Ranking nanobody variants against a truncated hemoglobin

The target is a group 1 truncated hemoglobin from Roseibium.

Target sequence: MTGSKQTLYEKYGGFPGVRQVVTEFYERALDNDVVGHFFEDVNMARLIDHQTKMIAGLLGGPVEVSDARLAMAHAHLEVGHHHFDEIALILNETLTDAGFEKQDRVKAIAAVEARRSVIVRRSKAA

Starting nanobody, numbered sequentially along its chain: QWQLVESGGGLVQAGGSLRLSCTASGFDFSSYGMGWYRQTAGNEREWVAFISKRGLTMYADSVKGRFTISRDNAKNTVYLQMNSLKPEDTAVYYCAAKVFPPRGGGGDAYNYWGQGTPVTVSS

A model of the two together, with the target as the first chain:
């Protein structure tokens, strides 16, 4: 311990590490039979840039991400809970293969789950 | 036995173009996403591009707008069209089949690699 807690962002390689994880996530997502269709009309370069910044922020990096912008980005999509569940599973698999420790994966997935109600069209608030 | 064989590499002047091919055998090519990677001496392999089994594409920032990945499932072949080549594109280029084990089946995701094809871009 160096006297201060290391963020997950710092632990896993900062922005370059997060970008690699996000890229590997979308390799899986584009091939996924449940959610792959959502990406047919998407500018993938811009999406990867946005998602890298969002994930970096969720892992404690120097990035802010707006829930309102996230809601606007998904407003025209028909994302259900089962689609969101599949995305979370893909992310967990990606983090596992990238060498994230289990407790760190739990934290990362919890941060994504906190955005469920912003993304899912039919979400009911707890 | 799975095989991936790259071809089309060579020497080209900066600003030029090359088209790489990667022909697959021994597996159901159409069921897998395919990627291109490159490697310079003393460095780890760098991701370049990906094409999903459905034809959706992603590119590294360093090649976006210059490289195009495509696939022809009837020929079991993935291509990388490389335009506006720069000396920093000099590398050995590898194709890969992206393998994701079934959920709950155990095992990690991995790449099935080809042998590589060298590309040299002279200034």
């Amino acid at each position: 311990m160096t006297g201060s807690k290391q963020t997950l962002y710092e632990k896993y390689g900062g922005f370059p590490g997060v970008r690699q994880v996000v890229t590997e996530f979308y390799e899986r997502a584009l091939d996924n039979d449940v959610v792959g269709h959502f990406f047919e009309d998407v500018n993938m370069a811009r999406l990867i840039d946005h998602q890298t910044k969002m994930i970096a922020g969720l892992l404690g990096g120097p990035v802010e991400v707006s829930d309102a912008r996230l809601a606007m980005a998904h407003a025209h999509l028909e994302v259900g809970h089962h689609h969101f569940d599949e995305i979370a599973l893909i992310l967990n698999e990606t983090l596992t293969d990238a060498g994230f420790e289990k407790q760190d994966r739990v934290k990362a997935i919890a941060a994504v789950e906190a955005r469920r109600s912003v993304i899912v069209r039919r979400s009911k608030a707890a | 036995q799975w095989q991936l064989v790259e071809s089309g590499g060579g020497l080209v002047q900066a600003g030029g173009s090359l088209r790489l091919s990667c022909t697959a055998s021994g597996f159901d090519f159409s069921s897998y996403g395919m990627g291109w990677y490159r490697q310079t001496a003393g460095n780890e392999r760098e991701w370049v591009a990906f094409i999903s089994k459905r034809g959706l594409t992603m590119y590294a920032d360093s090649v976006k707008g210059r490289f195009t990945i495509s696939r022809d499932n009837a020929k079991n072949t993935v291509y990388l069209q490389m335009n506006s080549l720069k000396p920093e594109d000099t590398a050995v280029y590898y194709c890969a089949a992206k393998v994701f084990p079934p959920r709950g089946g155990g095992g990690d995701a991995y790449n099935y690699w080809g042998q590589g094809t060298p590309v040299t871009v002279s200034s």

Every structure and outcome here is a computed prediction, and none has been measured in a lab.

Step 1. Is binding to the target lower or higher after the binder edit T57R?

Prediction: Much lower. T57, in CDR2, only grazes target M44, and with arginine there the binder has no reliable pose. So slight a contact does not explain the drop, though the long, charged side chain may be hard to accommodate. The starting design remains the running best.

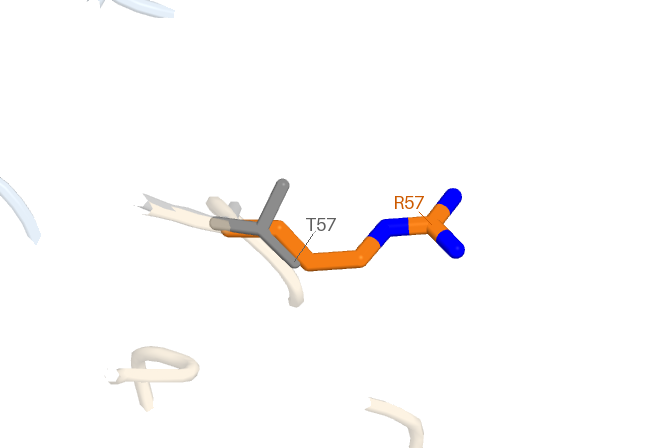
T57R overlaid on the earlier pose, with the old side chain gray and the new one orange; target residues, blue in close-ups, are too distant to appear here. In every panel, a dashed line is a polar contact in that particular model; the text goes by what most predictions agree on, which may be fewer bonds.

Step 2. Is the effect of S52Y on affinity enhancing, neutral or detrimental?

Prediction: Strongly detrimental. The small CDR2 serine rests against L30 on a target helix, while the tyrosine variant cannot be placed with confidence. There is probably too little room for a ring, and serine stays.

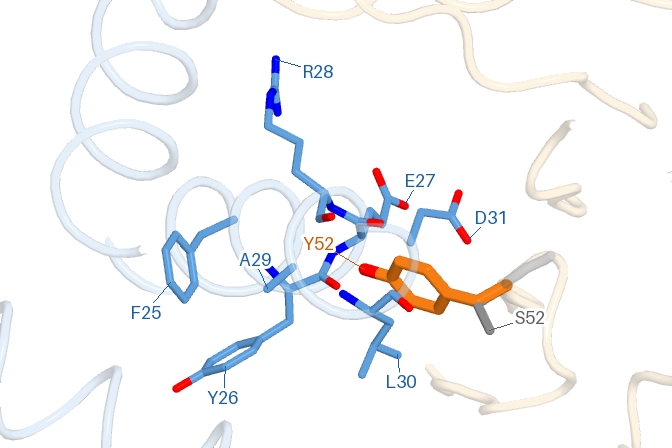
S52Y overlaid on the earlier pose, beside target residues F25 through D31.

Step 3. Should I expect R103D to boost binding?

Prediction: No, expect a steep decline. R103, in CDR3, forms salt bridges with target E86 and E93 and lies against target L89 and E93. Aspartate yields no dependable complex, plausibly because it brings a negative charge toward two glutamates. The edit is dropped.

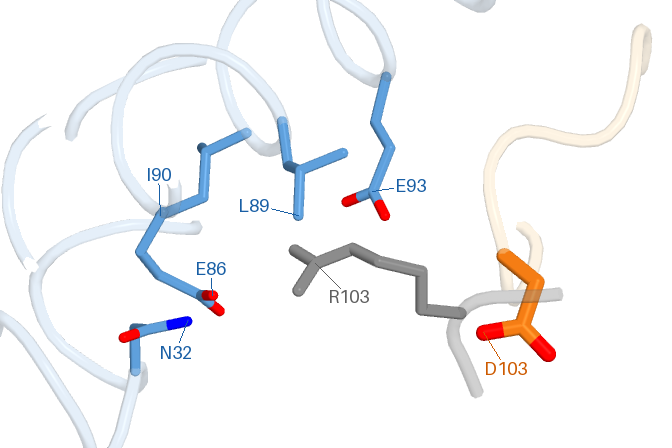
R103D with target E86, L89 and E93.

Step 4. Does the binder bind the target better with G33T?

Prediction: No, far worse. G33, in CDR1, hydrogen bonds through its backbone to target D31. With threonine the pose becomes uncertain, suggesting that this close approach leaves no space for a branched side chain. Glycine is retained.

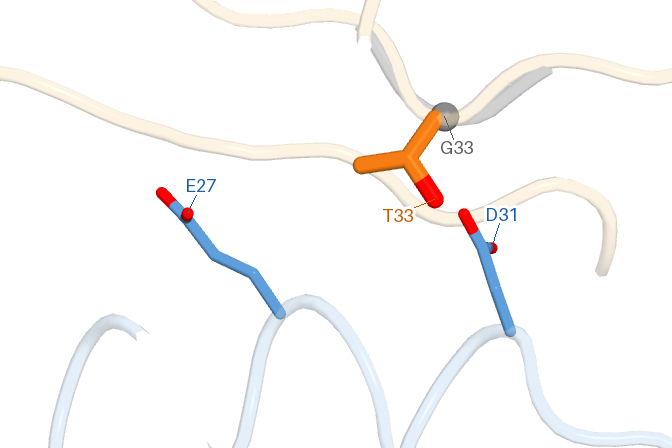
G33T overlaid on the earlier pose, near target E27 and D31.

Step 5. Is binding enhanced in the F50N variant?

Prediction: No, greatly diminished. The ring of F50, in CDR2, covers target E27 and L30. A small, polar asparagine probably cannot replace that broad nonpolar surface, and no convincing pose emerges. Phenylalanine stays.

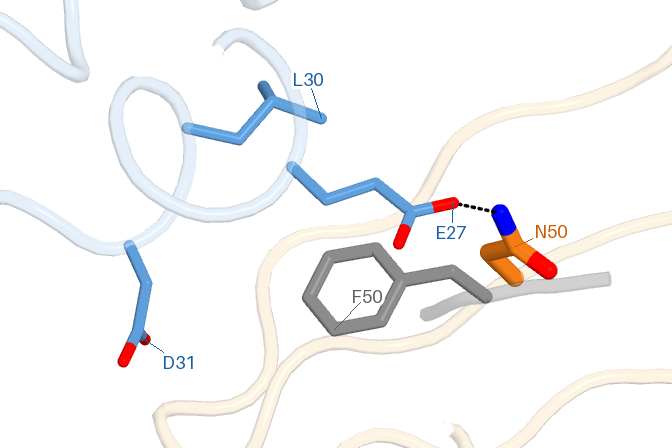
F50N with target E27, L30 and D31.

Step 6. Should the F100Y variant bind worse than the running best?

Prediction: No, it should bind better. F100, in CDR3, sits against target E27 and R28, while tyrosine keeps only the R28 contact. Its hydroxyl may suit these charged surroundings, but no new hydrogen bond appears to explain the gain. F100Y joins the running best.

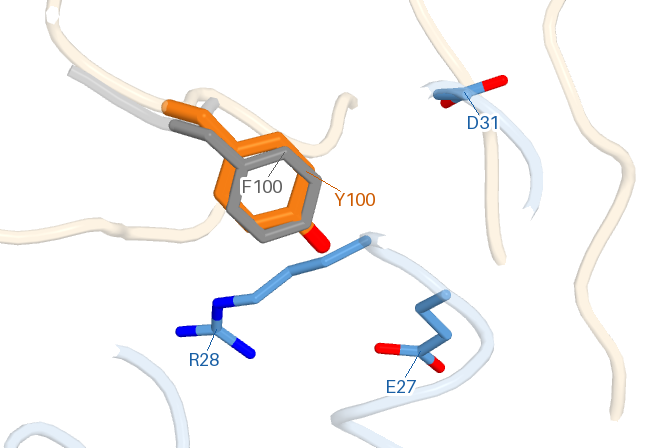
F100Y with target E27, R28 and D31.

Step 7. Is binding lower or higher after Y100R?

Prediction: Much lower. The tyrosine leans on target R28, and its replacement leaves the binder without a trustworthy placement. Losing the ring and setting two positive charges together are likely causes. Tyrosine is kept.

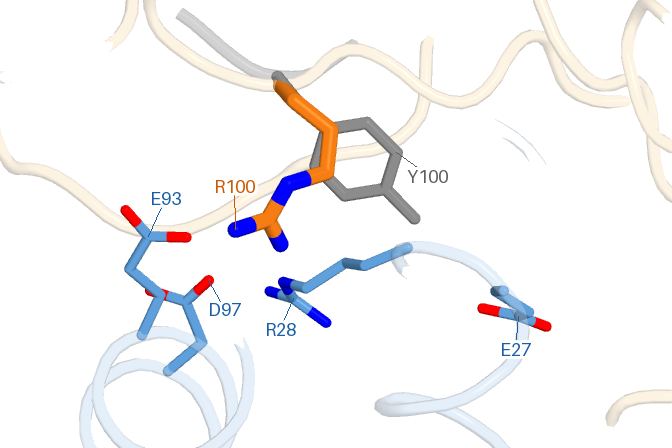
Y100R overlaid on the earlier pose, with target E27, R28, E93 and D97.

Step 8. How should K53G be classed for affinity: enhancing, neutral or detrimental?

Prediction: Severely detrimental. K53, in CDR2, forms a salt bridge with target D33, lies against target D31, and shares hydrogen bonds with D31 that involve each residue's backbone. Glycine gives no reliable pose, perhaps because it both removes the side chain and loosens the loop. Lysine stays.

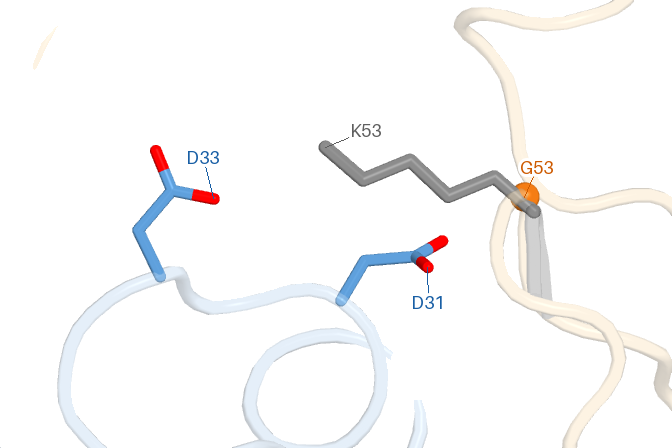
K53G with target D31 and D33.

Step 9. Should I expect F50Q to boost binding?

Prediction: No, expect a large decline. Glutamine is longer than the asparagine tried here earlier, yet the complex is again uncertain. Both results suggest that target L30 and the carbon stem of target E27 favor a ring over a polar amide. The edit is set aside.

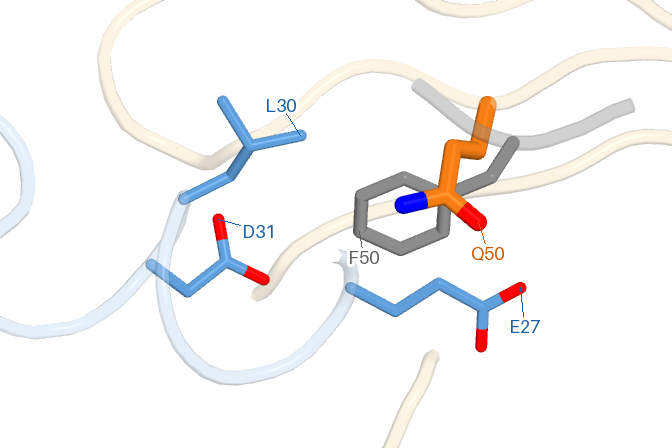
F50Q with target E27, L30 and D31.

Step 10. Does the binder bind better with K53N?

Prediction: No, worse. Asparagine still touches target D31 and hydrogen bonds to it through the binder's backbone. It loses the bond to the backbone of D31 and the salt bridge to target D33. The surviving contacts may explain why it costs less than glycine, but lysine is retained.

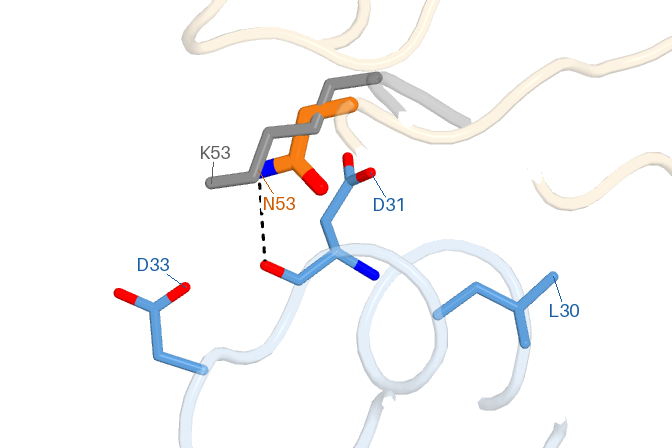
K53N with target L30, D31 and D33.

Step 11. Is binding enhanced by Y110F?

Prediction: No, sharply diminished. Neither ring at this CDR3 position makes a lasting contact with the target. Elsewhere, binder W47 loses its hydrogen bond to target E27, and binder D61 loses its salt bridge to target R19. The hydroxyl may therefore help shape the binding face from within, and tyrosine stays.

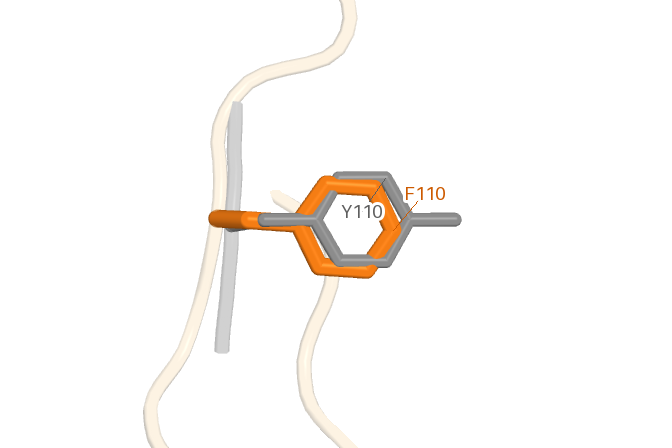
Y110F with the old binder overlaid on the new pose and no target residue near enough to draw.

Step 12. Should the S52R variant bind worse than the running best?

Prediction: Yes, far worse. Serine fits against target L30, whereas arginine, like tyrosine, produces no credible pose. Two chemically different large residues faring alike point to a size limit. The running best is unchanged.

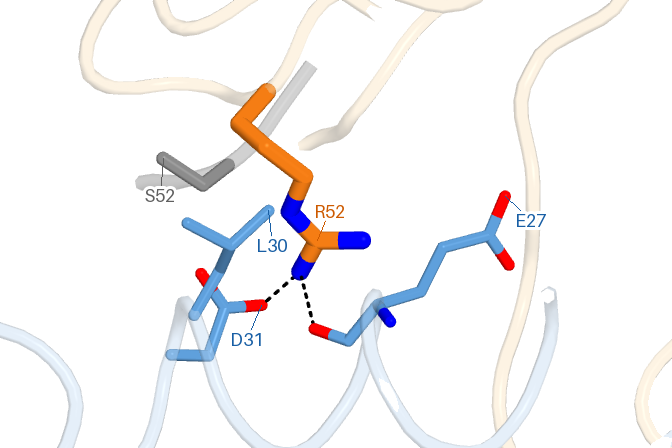
S52R with target E27, L30 and D31.

Step 13. Is binding lower or higher after R103K?

Prediction: Much lower. Lysine keeps the contact and salt bridge with target E93 but loses target E86 and L89. Positive charge alone seems insufficient, since arginine's longer side chain and broad guanidinium group can span both glutamates. Arginine is kept.

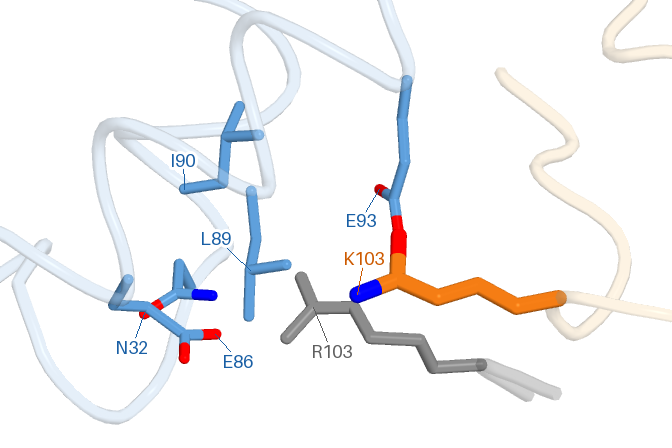
R103K with target E86, L89 and E93.

Step 14. Is D108R enhancing, neutral or detrimental for affinity?

Prediction: Enhancing. D108, in CDR3, holds a negative charge close to target D97. Arginine removes that pairing and hydrogen bonds to the backbone of D97. This apparently outweighs two losses at binder K53, its bond to the backbone of target D31 and its salt bridge to target D33. D108R is carried forward with F100Y.

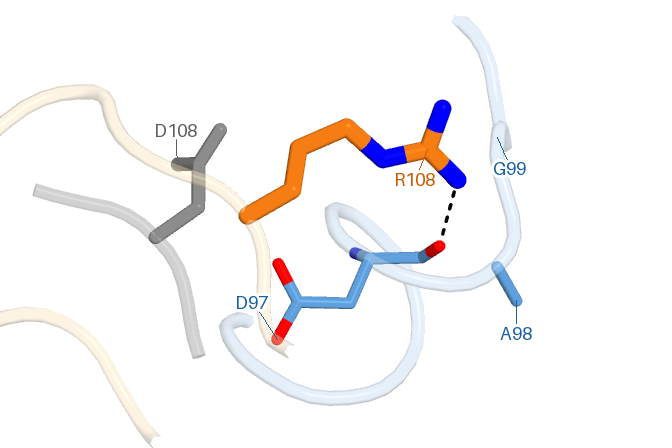
D108R with target D97, A98 and G99.

Step 15. Should I expect M58Y to boost binding?

Prediction: No, expect a steep decline. M58, in CDR2, nestles among target Y26, E27, L30 and M44, and the tyrosine variant cannot be placed reliably. Flexible methionine probably follows this largely nonpolar surface in a way that a rigid ring cannot. Methionine stays.

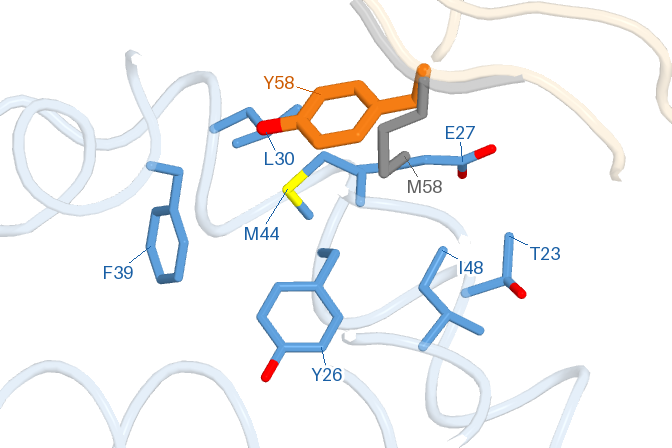
M58Y overlaid on the earlier pose, among target Y26, E27, L30, M44 and I48.

Step 16. Does the binder bind better with Y100E?

Prediction: No, worse. Glutamate still rests on target R28 but forms no salt bridge with it. Binder K53 recovers its two lost interactions and binder R108 gains a salt bridge to target D97, so the contacts alone do not explain the decline. The ring itself may matter, and tyrosine is retained.

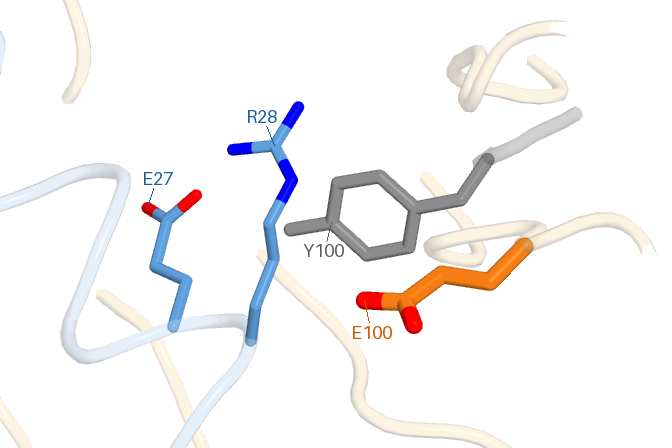
Y100E with target E27 and R28.

Step 17. Is binding enhanced in the L56K variant?

Prediction: Yes, enhanced. L56, in CDR2, touches target L30 and E40. Lysine lies along target L30 and M44 and hydrogen bonds to the backbone of F39, E40 and V42, where a target helix gives way to a loop. Its carbon chain seems to stand in for leucine while its amino group reaches carbonyl oxygens. Binder K53 also regains its bond to the backbone of target D31 and its salt bridge to target D33. L56K joins the running best.

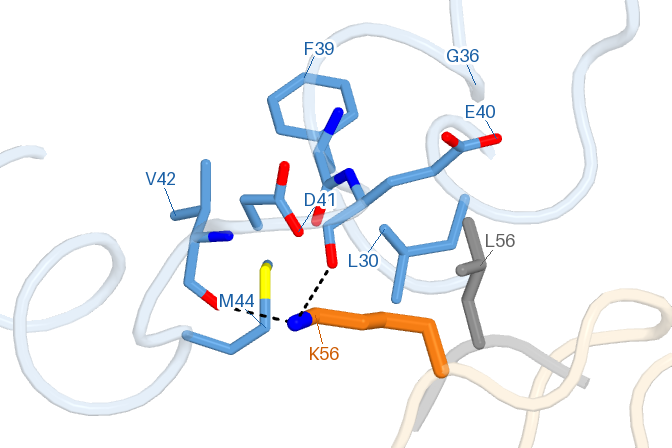
L56K with target L30, F39, E40, V42 and M44.

Step 18. Should the R54K variant bind worse than the running best?

Prediction: Yes, far worse. R54, in CDR2, forms a salt bridge with target D33 and hydrogen bonds to the backbone of target L30. Lysine keeps the bridge but trades L30 for contact and hydrogen bonds with target D31. Meanwhile binder K53 loses its packing against D31 and its bond to that residue's backbone, and binder R103 leaves target L89. The two lysines may compete for one site, and arginine stays.

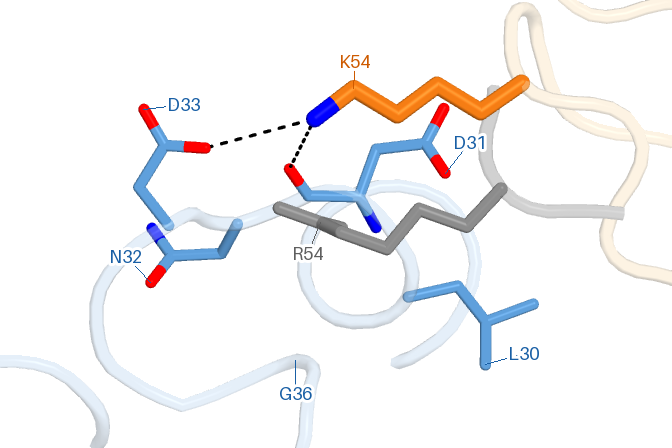
R54K with target L30, D31 and D33.

The best design overall comes from step 17 and carries L56K, F100Y and D108R. It is predicted to bind far better than the start, with a confidently modelled interface.

Its sequence: QWQLVESGGGLVQAGGSLRLSCTASGFDFSSYGMGWYRQTAGNEREWVAFISKRGKTMYADSVKGRFTISRDNAKNTVYLQMNSLKPEDTAVYYCAAKVYPPRGGGGRAYNYWGQGTPVTVSS

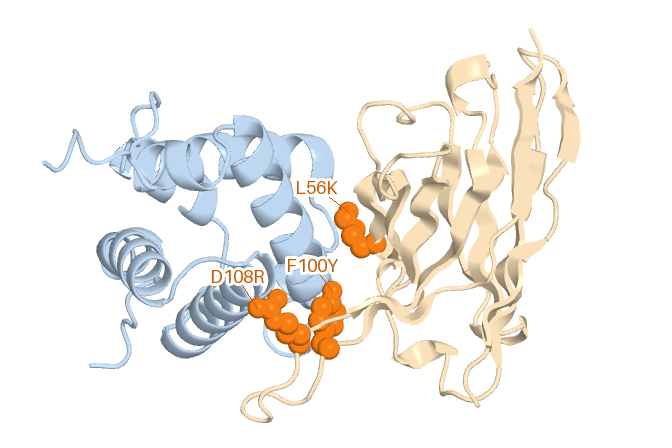
The whole final complex, with the target pale blue, the binder pale orange and the side chains from L56K, F100Y and D108R as orange spheres.

The predictions favor a binder that fits closely around the target helix bearing E27, L30 and D31. On the binder, that means an aromatic F50, a flexible M58 and small residues at G33 and S52. A ring at binder position 100, preferably tyrosine, suits target R28.

Around this core they favor positive side chains of particular shapes. Binder K53 and R54 meet target D33, binder R103 spans target E86 and E93, and binder K56 reaches the target backbone at F39, E40 and V42. Arginine is preferred to aspartate at binder position 108, perhaps mainly because it relieves repulsion from target D97, since it has no steady contact in the final complex.

The changes to avoid on the binder, by these predictions, are added bulk at 33, 52, 57 or 58, polar amides at 50, a charged residue at 100, and loss of positive charge at 53 or 103. Even edits that look conservative are disfavored where they replace arginine with lysine at 54 or 103 or remove the hydroxyl of Y110.